Editing a nanobody against an OsmC family peroxiredoxin

The target was an OsmC family peroxiredoxin from an Acidobacteriota bacterium. The site was a largely helical surface with adjoining loops, mixing hydrophobic side chains with charged ones, many of them basic.

The target sequence was: MDDEQGNSGAKPIELALLALGGCTGFDVITILRKMRQPVVGYDIELHAQQRSEPPRVFTHVTIKHKLSGRIKPEALEKAIHLSETRYCSVSAMIAKTAKIETTFEIIPETEAAGE

The starting nanobody was: QVQLVESGGGLVQAGGSLRLSCAASGNDGIVLAAGWYRQTPGSQRELVATIEVDGTDFAGNTNYVDSVKGRFTISGDNAKNTVYLQMSSLKPEDTAVYYCNLEVWDIRDFGDYNYWGQGTQVTVSS

Predicted starting complex, target first:
Amino acid sequence: MDDEQGNSGAKPIELALLALGGCTGFDVITILRKMRQPVVGYDIELHAQQRSEPPRVFTHVTIKHKLSGRIKPEALEKAIHLSETRYCSVSAMIAKTAKIETTFEIIPETEAAGE
Amino acid sequence: QVQLVESGGGLVQAGGSLRLSCAASGNDGIVLAAGWYRQTPGSQRELVATIEVDGTDFAGNTNYVDSVKGRFTISGDNAKNTVYLQMSSLKPEDTAVYYCNLEVWDIRDFGDYNYWGQGTQVTVSS
């Protein structure tokens, strides 16, 4: 059974990574909508490496913002930049001990129709 | 703090042309729209033209008061943080102080803010 082993949830360190995704994802979608950039779909891919010895803090984190919709790349770049530099507390905290690398991909609406 | 500086006003003969400029500085927020308004003494400020931002560019919908349609064009230059009003076929009734407006949104408090310049006089002689 997965319940007693998995606790029906992620490990604590994995929750920190999900918090990063939630934090910057909220900022980016909020800003894009205000910029009149209609978002049809949005996924965030997160990967992290940890220190080999305890405490096993994140040392390297990659974030990939995958969006579909009529979104100008420069608007998305500005939204990500504002999140990372002004608004996302989780990003600011993690950046003290980890290198964060951020990329994005915009998927045209016709290709995203299959979801 | 957002500051707007209008320029390009002056005295012009009827039928002539002017281009007003509005240079914006100090903006921390997201520009939603820009506009030009005009006012004569004793009257309320009148909308002349507006342009919406689409993404980061002044490329969204435009709107004009009926009296200037076909004669005035609002535009913007993202690289220069500047909004323009091209005025052609000017008439004496276009005489007014012209004000630039920027509508700005701040994600930190989700507030919409309107900023105004100090105005530039346009005088059209007959």
């Amino acid at each position: 059974m997965d319940d007693e082993q998995g606790n029906s949830g992620a490990k604590p360190i994995e929750l920190a990574l999900l918090a990063l995704g939630g934090c910057t994802g909220f900022d980016v979608i909020t800003i894009l909508r205000k910029m009149r950039q209609p978002v049809v779909g949005y996924d965030i891919e997160l990967h992290a490496q940890q220190r080999s010895e305890p405490p096993r803090v994140f040392t390297h984190v990659t974030i990939k913002h995958k969006l579909s919709g009529r979104i100008k790349p420069e608007a998305l770049e500005k939204a990500i930049h504002l999140s990372e530099t002004r608004y996302c507390s989780v990003s600011a905290m993690i950046a003290k001990t980890a290198k964060i690398e951020t990329t994005f991909e915009i998927i045209p609406e016709t290709e995203a129709a299959g979801e | 703090q957002v500051q707007l500086v209008e320029s390009g006003g002056g005295l012009v003969q009827a039928g002539g042309s002017l281009r007003l400029s509005c240079a914006a500085s100090g903006n921390d927020g997201i520009v939603l729209a820009a506009g030009w308004y005009r006012q004569t003494p004793g009257s309320q400020r009148e909308l002349v033209a507006t342009i919406e931002v689409d993404g980061t560019d002044f490329a969204g919908n435009t709107n004009y008061v009926d009296s200037v349609k076909g004669r005035f064009t609002i535009s913007g230059d993202n690289a220069k943080n500047t909004v323009y009003l091209q005025m052609s076929s000017l008439k004496p009734e276009d005489t007014a102080v012209y004000y630039c407006n920027l509508e700005v949104w701040d994600i930190r408090d989700f507030g919409d803010y309107n900023y105004w310049g100090q105005g530039t006089q346009v005088t059209v002689s007959s």

Residues were numbered sequentially along each chain, without an antibody scheme. Nothing was measured: the structures were computed, and every effect on binding was a prediction drawn from the modelled interface.

At the outset, the binder's CDR1 reached from target R86 across I31 to R36. CDR2 met the target stretch from M35 to Q37, along with R70 and K72, while CDR3 lay over T30, I31, K34 and Y87. Each variant was made from the best design so far, the parent, and compared with it.

The first variant carried R108->S in CDR3. The binder's arginine rested against target Y87, close to the like charge of target R86. Predicted affinity was about the same, and the parent stayed. Serine still met Y87, so the long side chain seemed dispensable, though removing its charge brought no evident benefit here.

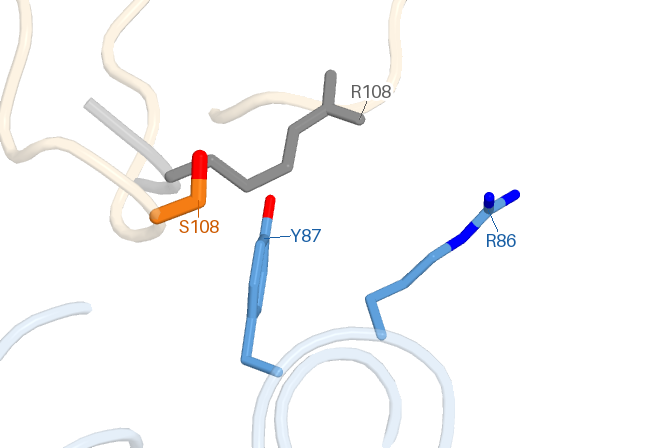
The edit R108->S beside target R86 and Y87, with the old side chain in gray, the new one in orange and target residues in blue. The close-ups each come from a single predicted structure, whose polar contacts are dashed; the text counts only contacts that most of the models share.

Next door, I107->P replaced a binder isoleucine that leaned on target I31 and Y87. This variant ranked level with the parent and was not kept. Proline touched target L82 instead, and binder D28 lost its salt bridge to target R86. Those contacts did not explain why the ranking held.

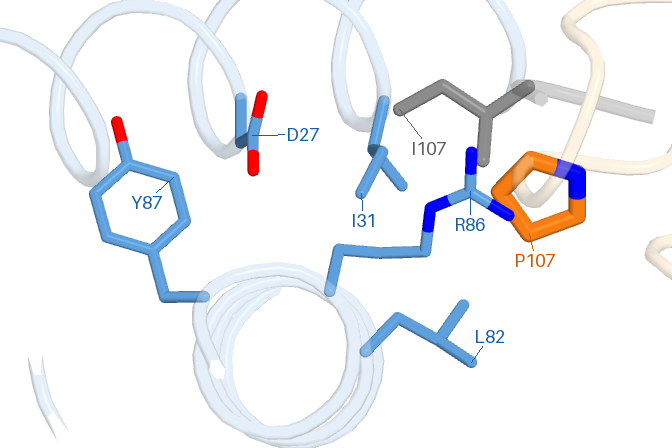
Binder I107->P among target D27, I31, L82, R86 and Y87.

In CDR2, D54->P removed an aspartate that formed salt bridges with target R70 and K72, a hydrogen bond to Q37 and a backbone hydrogen bond with K72. The result was a predicted loss, so aspartate stayed. Proline only grazed target M35, R36 and Q37, and binder V53 lost its backbone hydrogen bond with R36. With no charge and no backbone NH, proline was probably a poor match for this polar, basic patch.

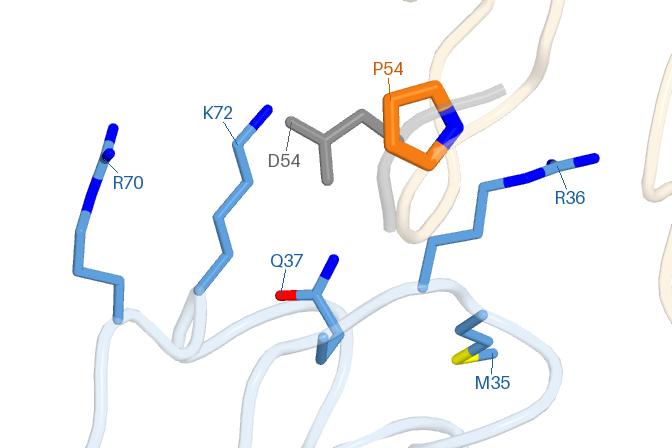
The edit D54->P with target M35, R36, Q37, R70 and K72.

The next variant paired T56->I in CDR2 with V104->L in CDR3. The threonine only brushed target M35, E74, A75 and K78, and the valine had no lasting contact with the target. Predicted affinity was higher, and both edits entered the parent. Binder I56 settled against target E74 and K78, while L104 still made no consistent contact. Elsewhere, binder I30 reached target K78, and binder D106 gained a salt bridge to R86 and a hydrogen bond to Y87. Glutamate and lysine have hydrocarbon stems that a nonpolar side chain can cover, which may have helped, but the two edits were never tested apart.

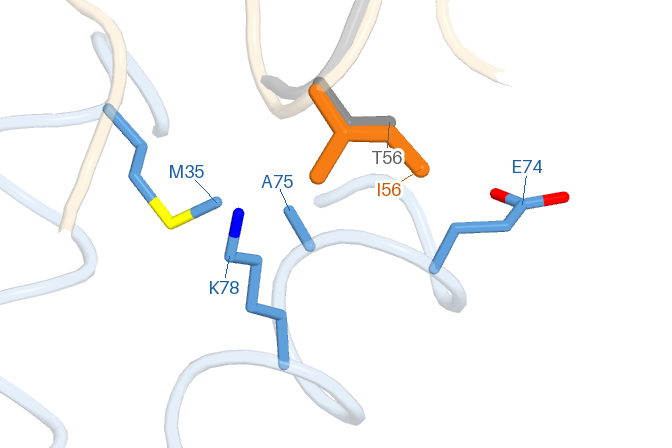
Binder T56->I near target M35, E74, A75 and K78.

Then came D28->I in CDR1 together with I56->S. In this parent, binder D28 lightly touched target L82 and R86, and I56 lay against target E74 and K78. The pair ranked far worse and was dropped. I28 scarcely reached R86, S56 only skimmed target M35 and E74, and binder L32 lost its backbone hydrogen bond with target R36. Losing nonpolar bulk at 56 or an acid near R86 could each have contributed.

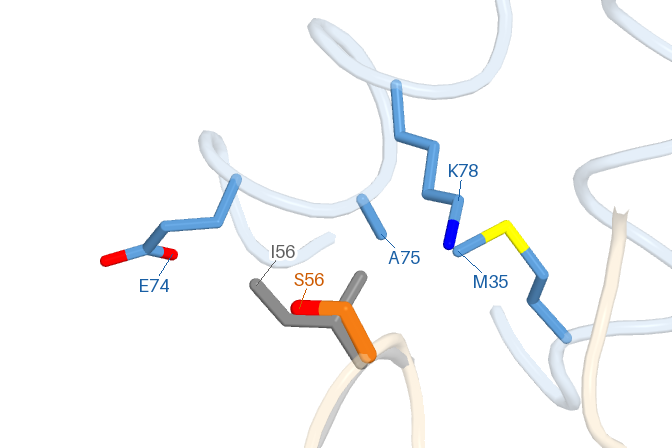
The I56->S edit of this pair, with target M35, E74, A75 and K78.

D112->E lengthened a CDR3 acid that formed a salt bridge with target K34. There was no appreciable predicted change, and the parent stood. Glutamate kept the bridge, suggesting that either length could reach the flexible lysine. Binder I107 gained contact with target I31, while L32 lost its backbone bond with target R36 and D106 lost its polar links to target R86 and Y87.

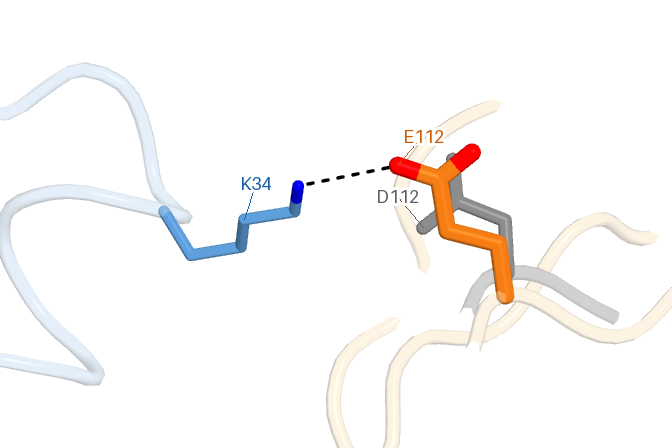
Binder D112->E next to target K34.

R108->S was then tried on the parent carrying I56 and L104, where the arginine again lay against target Y87. This time it gave a predicted gain and was carried forward. Serine kept the Y87 contact, binder I107 met target I31, and binder F110 met target F26. In exchange, binder I30 left K78, and D106 gave up its bridge to R86 and its close fit against Y87. The smaller residue may have let CDR3 settle differently, a benefit that apparently depended on the earlier edits.

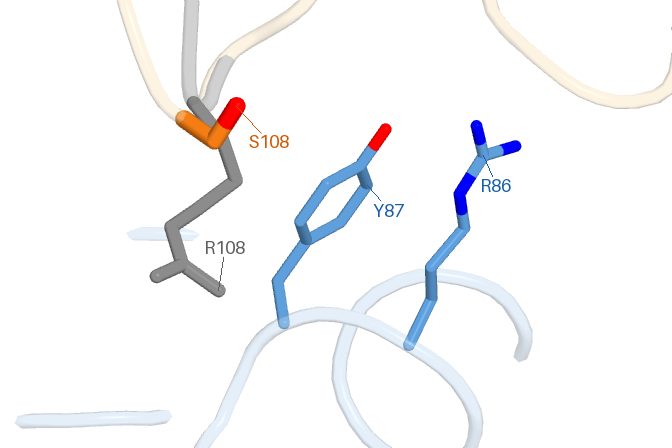
The edit R108->S in this parent, with target R86 and Y87.

Back in CDR2, I56->L shifted the branch point of the side chain that covered target E74 and K78. Predicted affinity was lower, and isoleucine was retained. Leucine touched both residues and target M35 too, and binder D106 regained its fit against Y87. However, binder G29 lost a backbone hydrogen bond with target K78, and binder D57 came near the like charge of E74. Shape therefore seemed to matter at 56 as well as hydrophobicity.

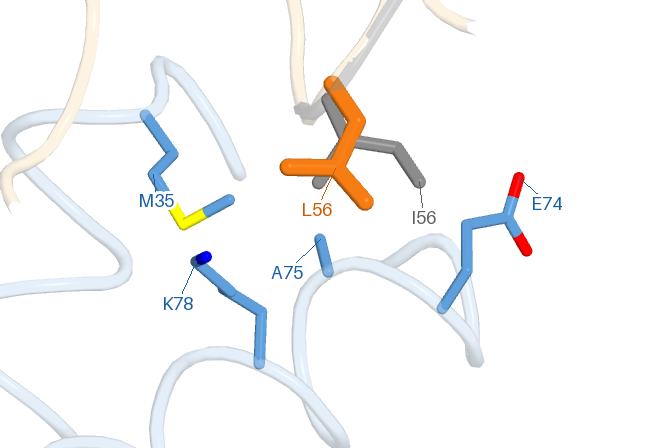
Binder I56->L amid target M35, E74, A75 and K78.

The same exchange in CDR3, I107->L, altered a residue that sat against target D27, T30, I31 and Y87. The variant ranked better and became the parent. Leucine held those contacts and added a backbone hydrogen bond with Y87. Binder D28 also gained a backbone hydrogen bond with target R86, though binder I30 left target M35. Leucine branches farther from the main chain, which may have given the loop room to approach Y87.

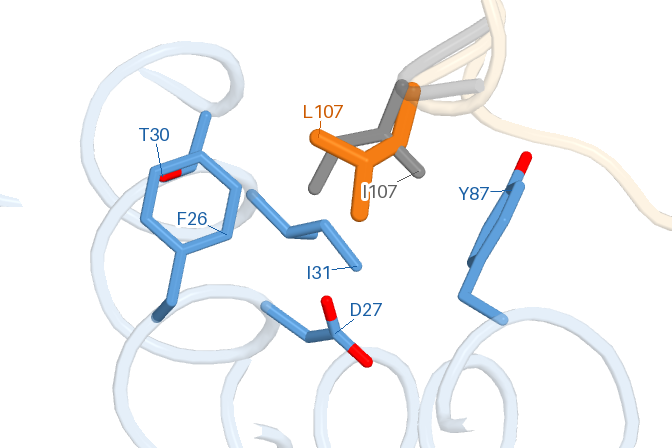
The edit I107->L with target F26, D27, T30, I31 and Y87.

G55->K put a side chain on a CDR2 glycine whose backbone was hydrogen bonded to the backbone of target M35. The predicted loss was large, and the edit was discarded. Lysine lacked that bond and merely brushed target K72. CDR1 contacts shifted too: binder D28 lost its links to target R86 and G29 its bond with K78, despite new contacts for I30 and D106. The close backbone approach probably required glycine's small size or flexibility.

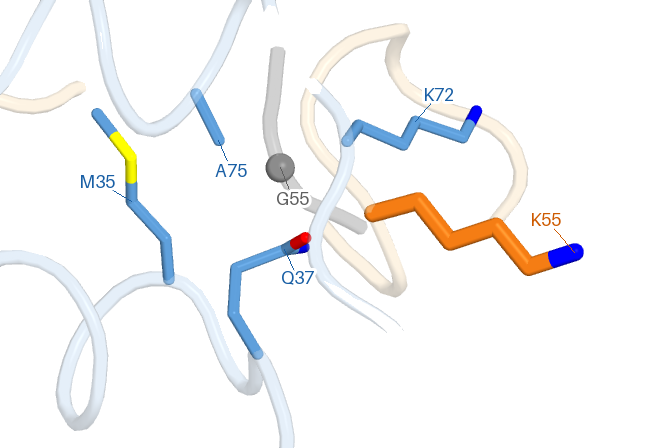
Binder G55->K near target M35, Q37, K72 and A75.

Another variant combined E52->Y with L107->K. Binder E52 lay along target R36 in a salt bridge, and L107 covered target D27, T30, I31 and Y87. Predicted affinity was far lower, and neither edit was kept. Tyrosine hardly touched R36. Lysine bridged to D27, met target F26 and held on to Y87, but left T30 and I31, while binder F110 lost F26. Binder D106 and D112 also gained salt bridges. The added charge pairs apparently could not offset what was lost at R36, on the helix, or both.

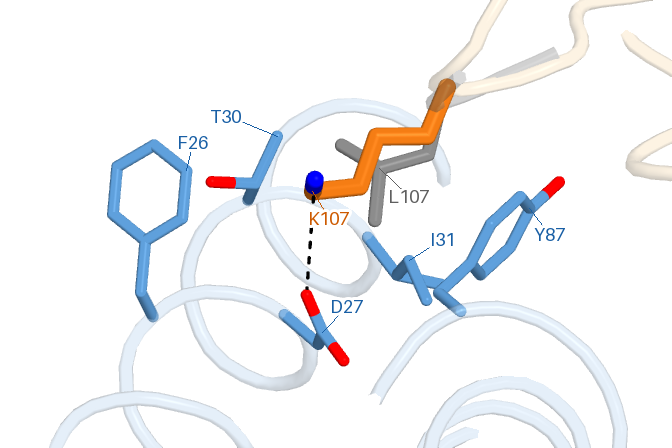
The L107->K edit of this pair, with target F26, D27, T30, I31 and Y87.

Within CDR3, S108->R was paired with D112->P. The serine rested on target Y87, and the aspartate by now only grazed target K34. This variant ranked worse, leaving the parent unchanged. Arginine still met Y87, proline made no lasting contact, and binder F110 came off target F26, although I30 regained target M35. That fitted the idea that serine helped seat this loop, but proline could also have caused the loss.

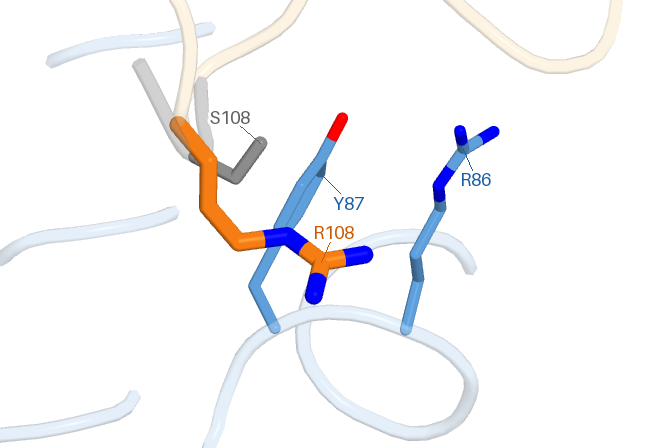
The S108->R edit of this pair, beside target R86 and Y87.

G55->F placed an aromatic ring on the binder glycine that shared a backbone hydrogen bond with target M35. It ranked far worse and was set aside. Phenylalanine lay against target K72, but the M35 bond was gone, as were the backbone bonds from binder D54 to K72 and G29 to K78. Binder I56 also left K78. Since a charged and an aromatic residue fared alike, the likely problem was giving up glycine for something bulky.

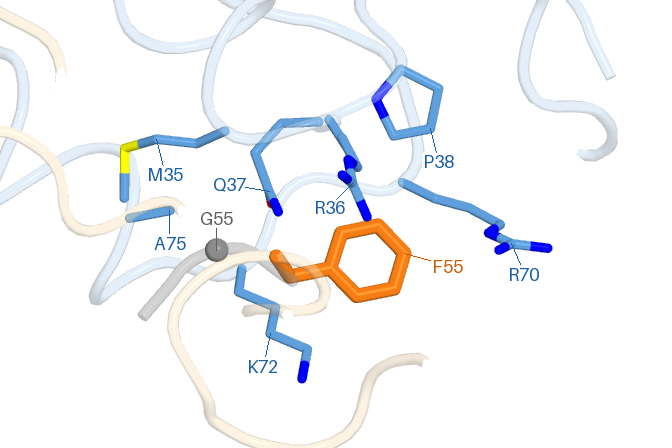
Binder G55->F among target M35, R36, Q37, P38, R70, K72 and A75.

In CDR1, G29->A added a methyl group to a glycine that made a backbone hydrogen bond with target K78. A predicted loss followed, and glycine stayed. Alanine only skimmed target K78 and R86, binder D28 lost its links to R86, and L107 left target I31. New contacts from binder I30 and D106 did not compensate. Even a methyl may have been enough to disturb this loop's conformation.

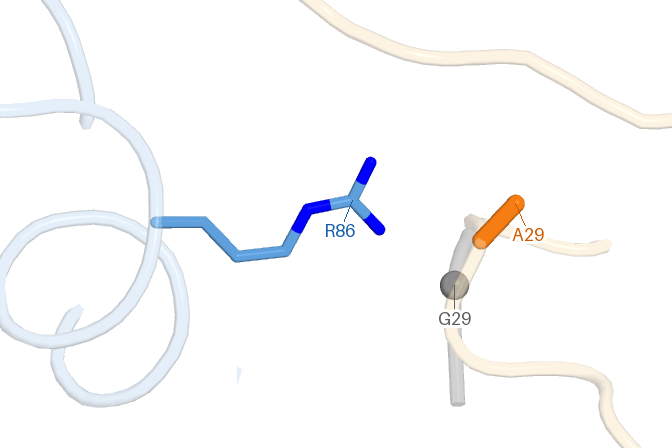
The edit G29->A beside target R86.

E52->P was combined with L107->N, replacing the binder's salt bridge partner for target R36 and the leucine over target D27, T30, I31 and Y87. Predicted affinity was lower, and the parent was retained. Proline made only glancing contact with R36. Asparagine hydrogen bonded to D27 and kept I31 and Y87, while binder F110 took up T30. Binder W105 lost I31, and D28 and D106 lost hydrogen bonds with R86 and Y87, respectively. The missing acid and the reduced nonpolar cover were both plausible causes that this pair could not separate.

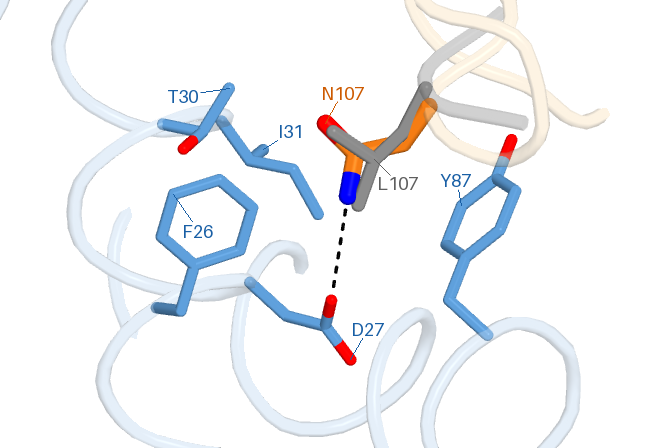
The L107->N edit of this pair, with target F26, D27, T30, I31 and Y87.

The best design overall therefore carried T56->I, V104->L, I107->L and R108->S. It ranked far better than the starting nanobody, and its interface was predicted with confidence.

Its sequence was: QVQLVESGGGLVQAGGSLRLSCAASGNDGIVLAAGWYRQTPGSQRELVATIEVDGIDFAGNTNYVDSVKGRFTISGDNAKNTVYLQMSSLKPEDTAVYYCNLELWDLSDFGDYNYWGQGTQVTVSS

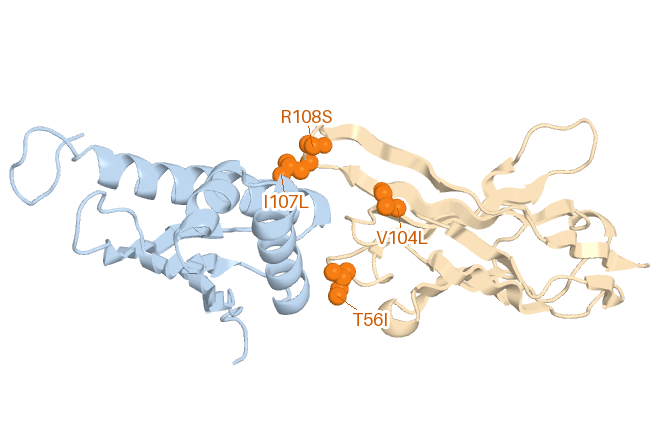
The whole final complex, with the target in pale blue, the binder in pale orange and the side chains that differ from the start as orange spheres.

What, then, did this target want? In CDR2, the predictions favored acids facing the target's basic loops: E52 at R36, and D54 and D57 at K72. They favored glycine at 55 against the M35 backbone, and isoleucine over leucine at 56 against E74 and K78. In CDR1, they favored glycine at 29, flanked by D28 pairing with target R86 and I30 covering I31 and L82. Binder L32 and W105 also lay against the helix around K34, though neither was edited.

In CDR3, the predictions favored leucine at 107, spanning target T30, I31 and Y87, and a small serine at 108 once I56 and L104 were present. They disfavored replacing the glycines at 29 and 55, putting proline at 54, and removing the acid at 52 while making 107 polar. Extra salt bridges did not guarantee higher predicted affinity, and the better designs combined well-fitted nonpolar side chains with preserved backbone hydrogen bonds.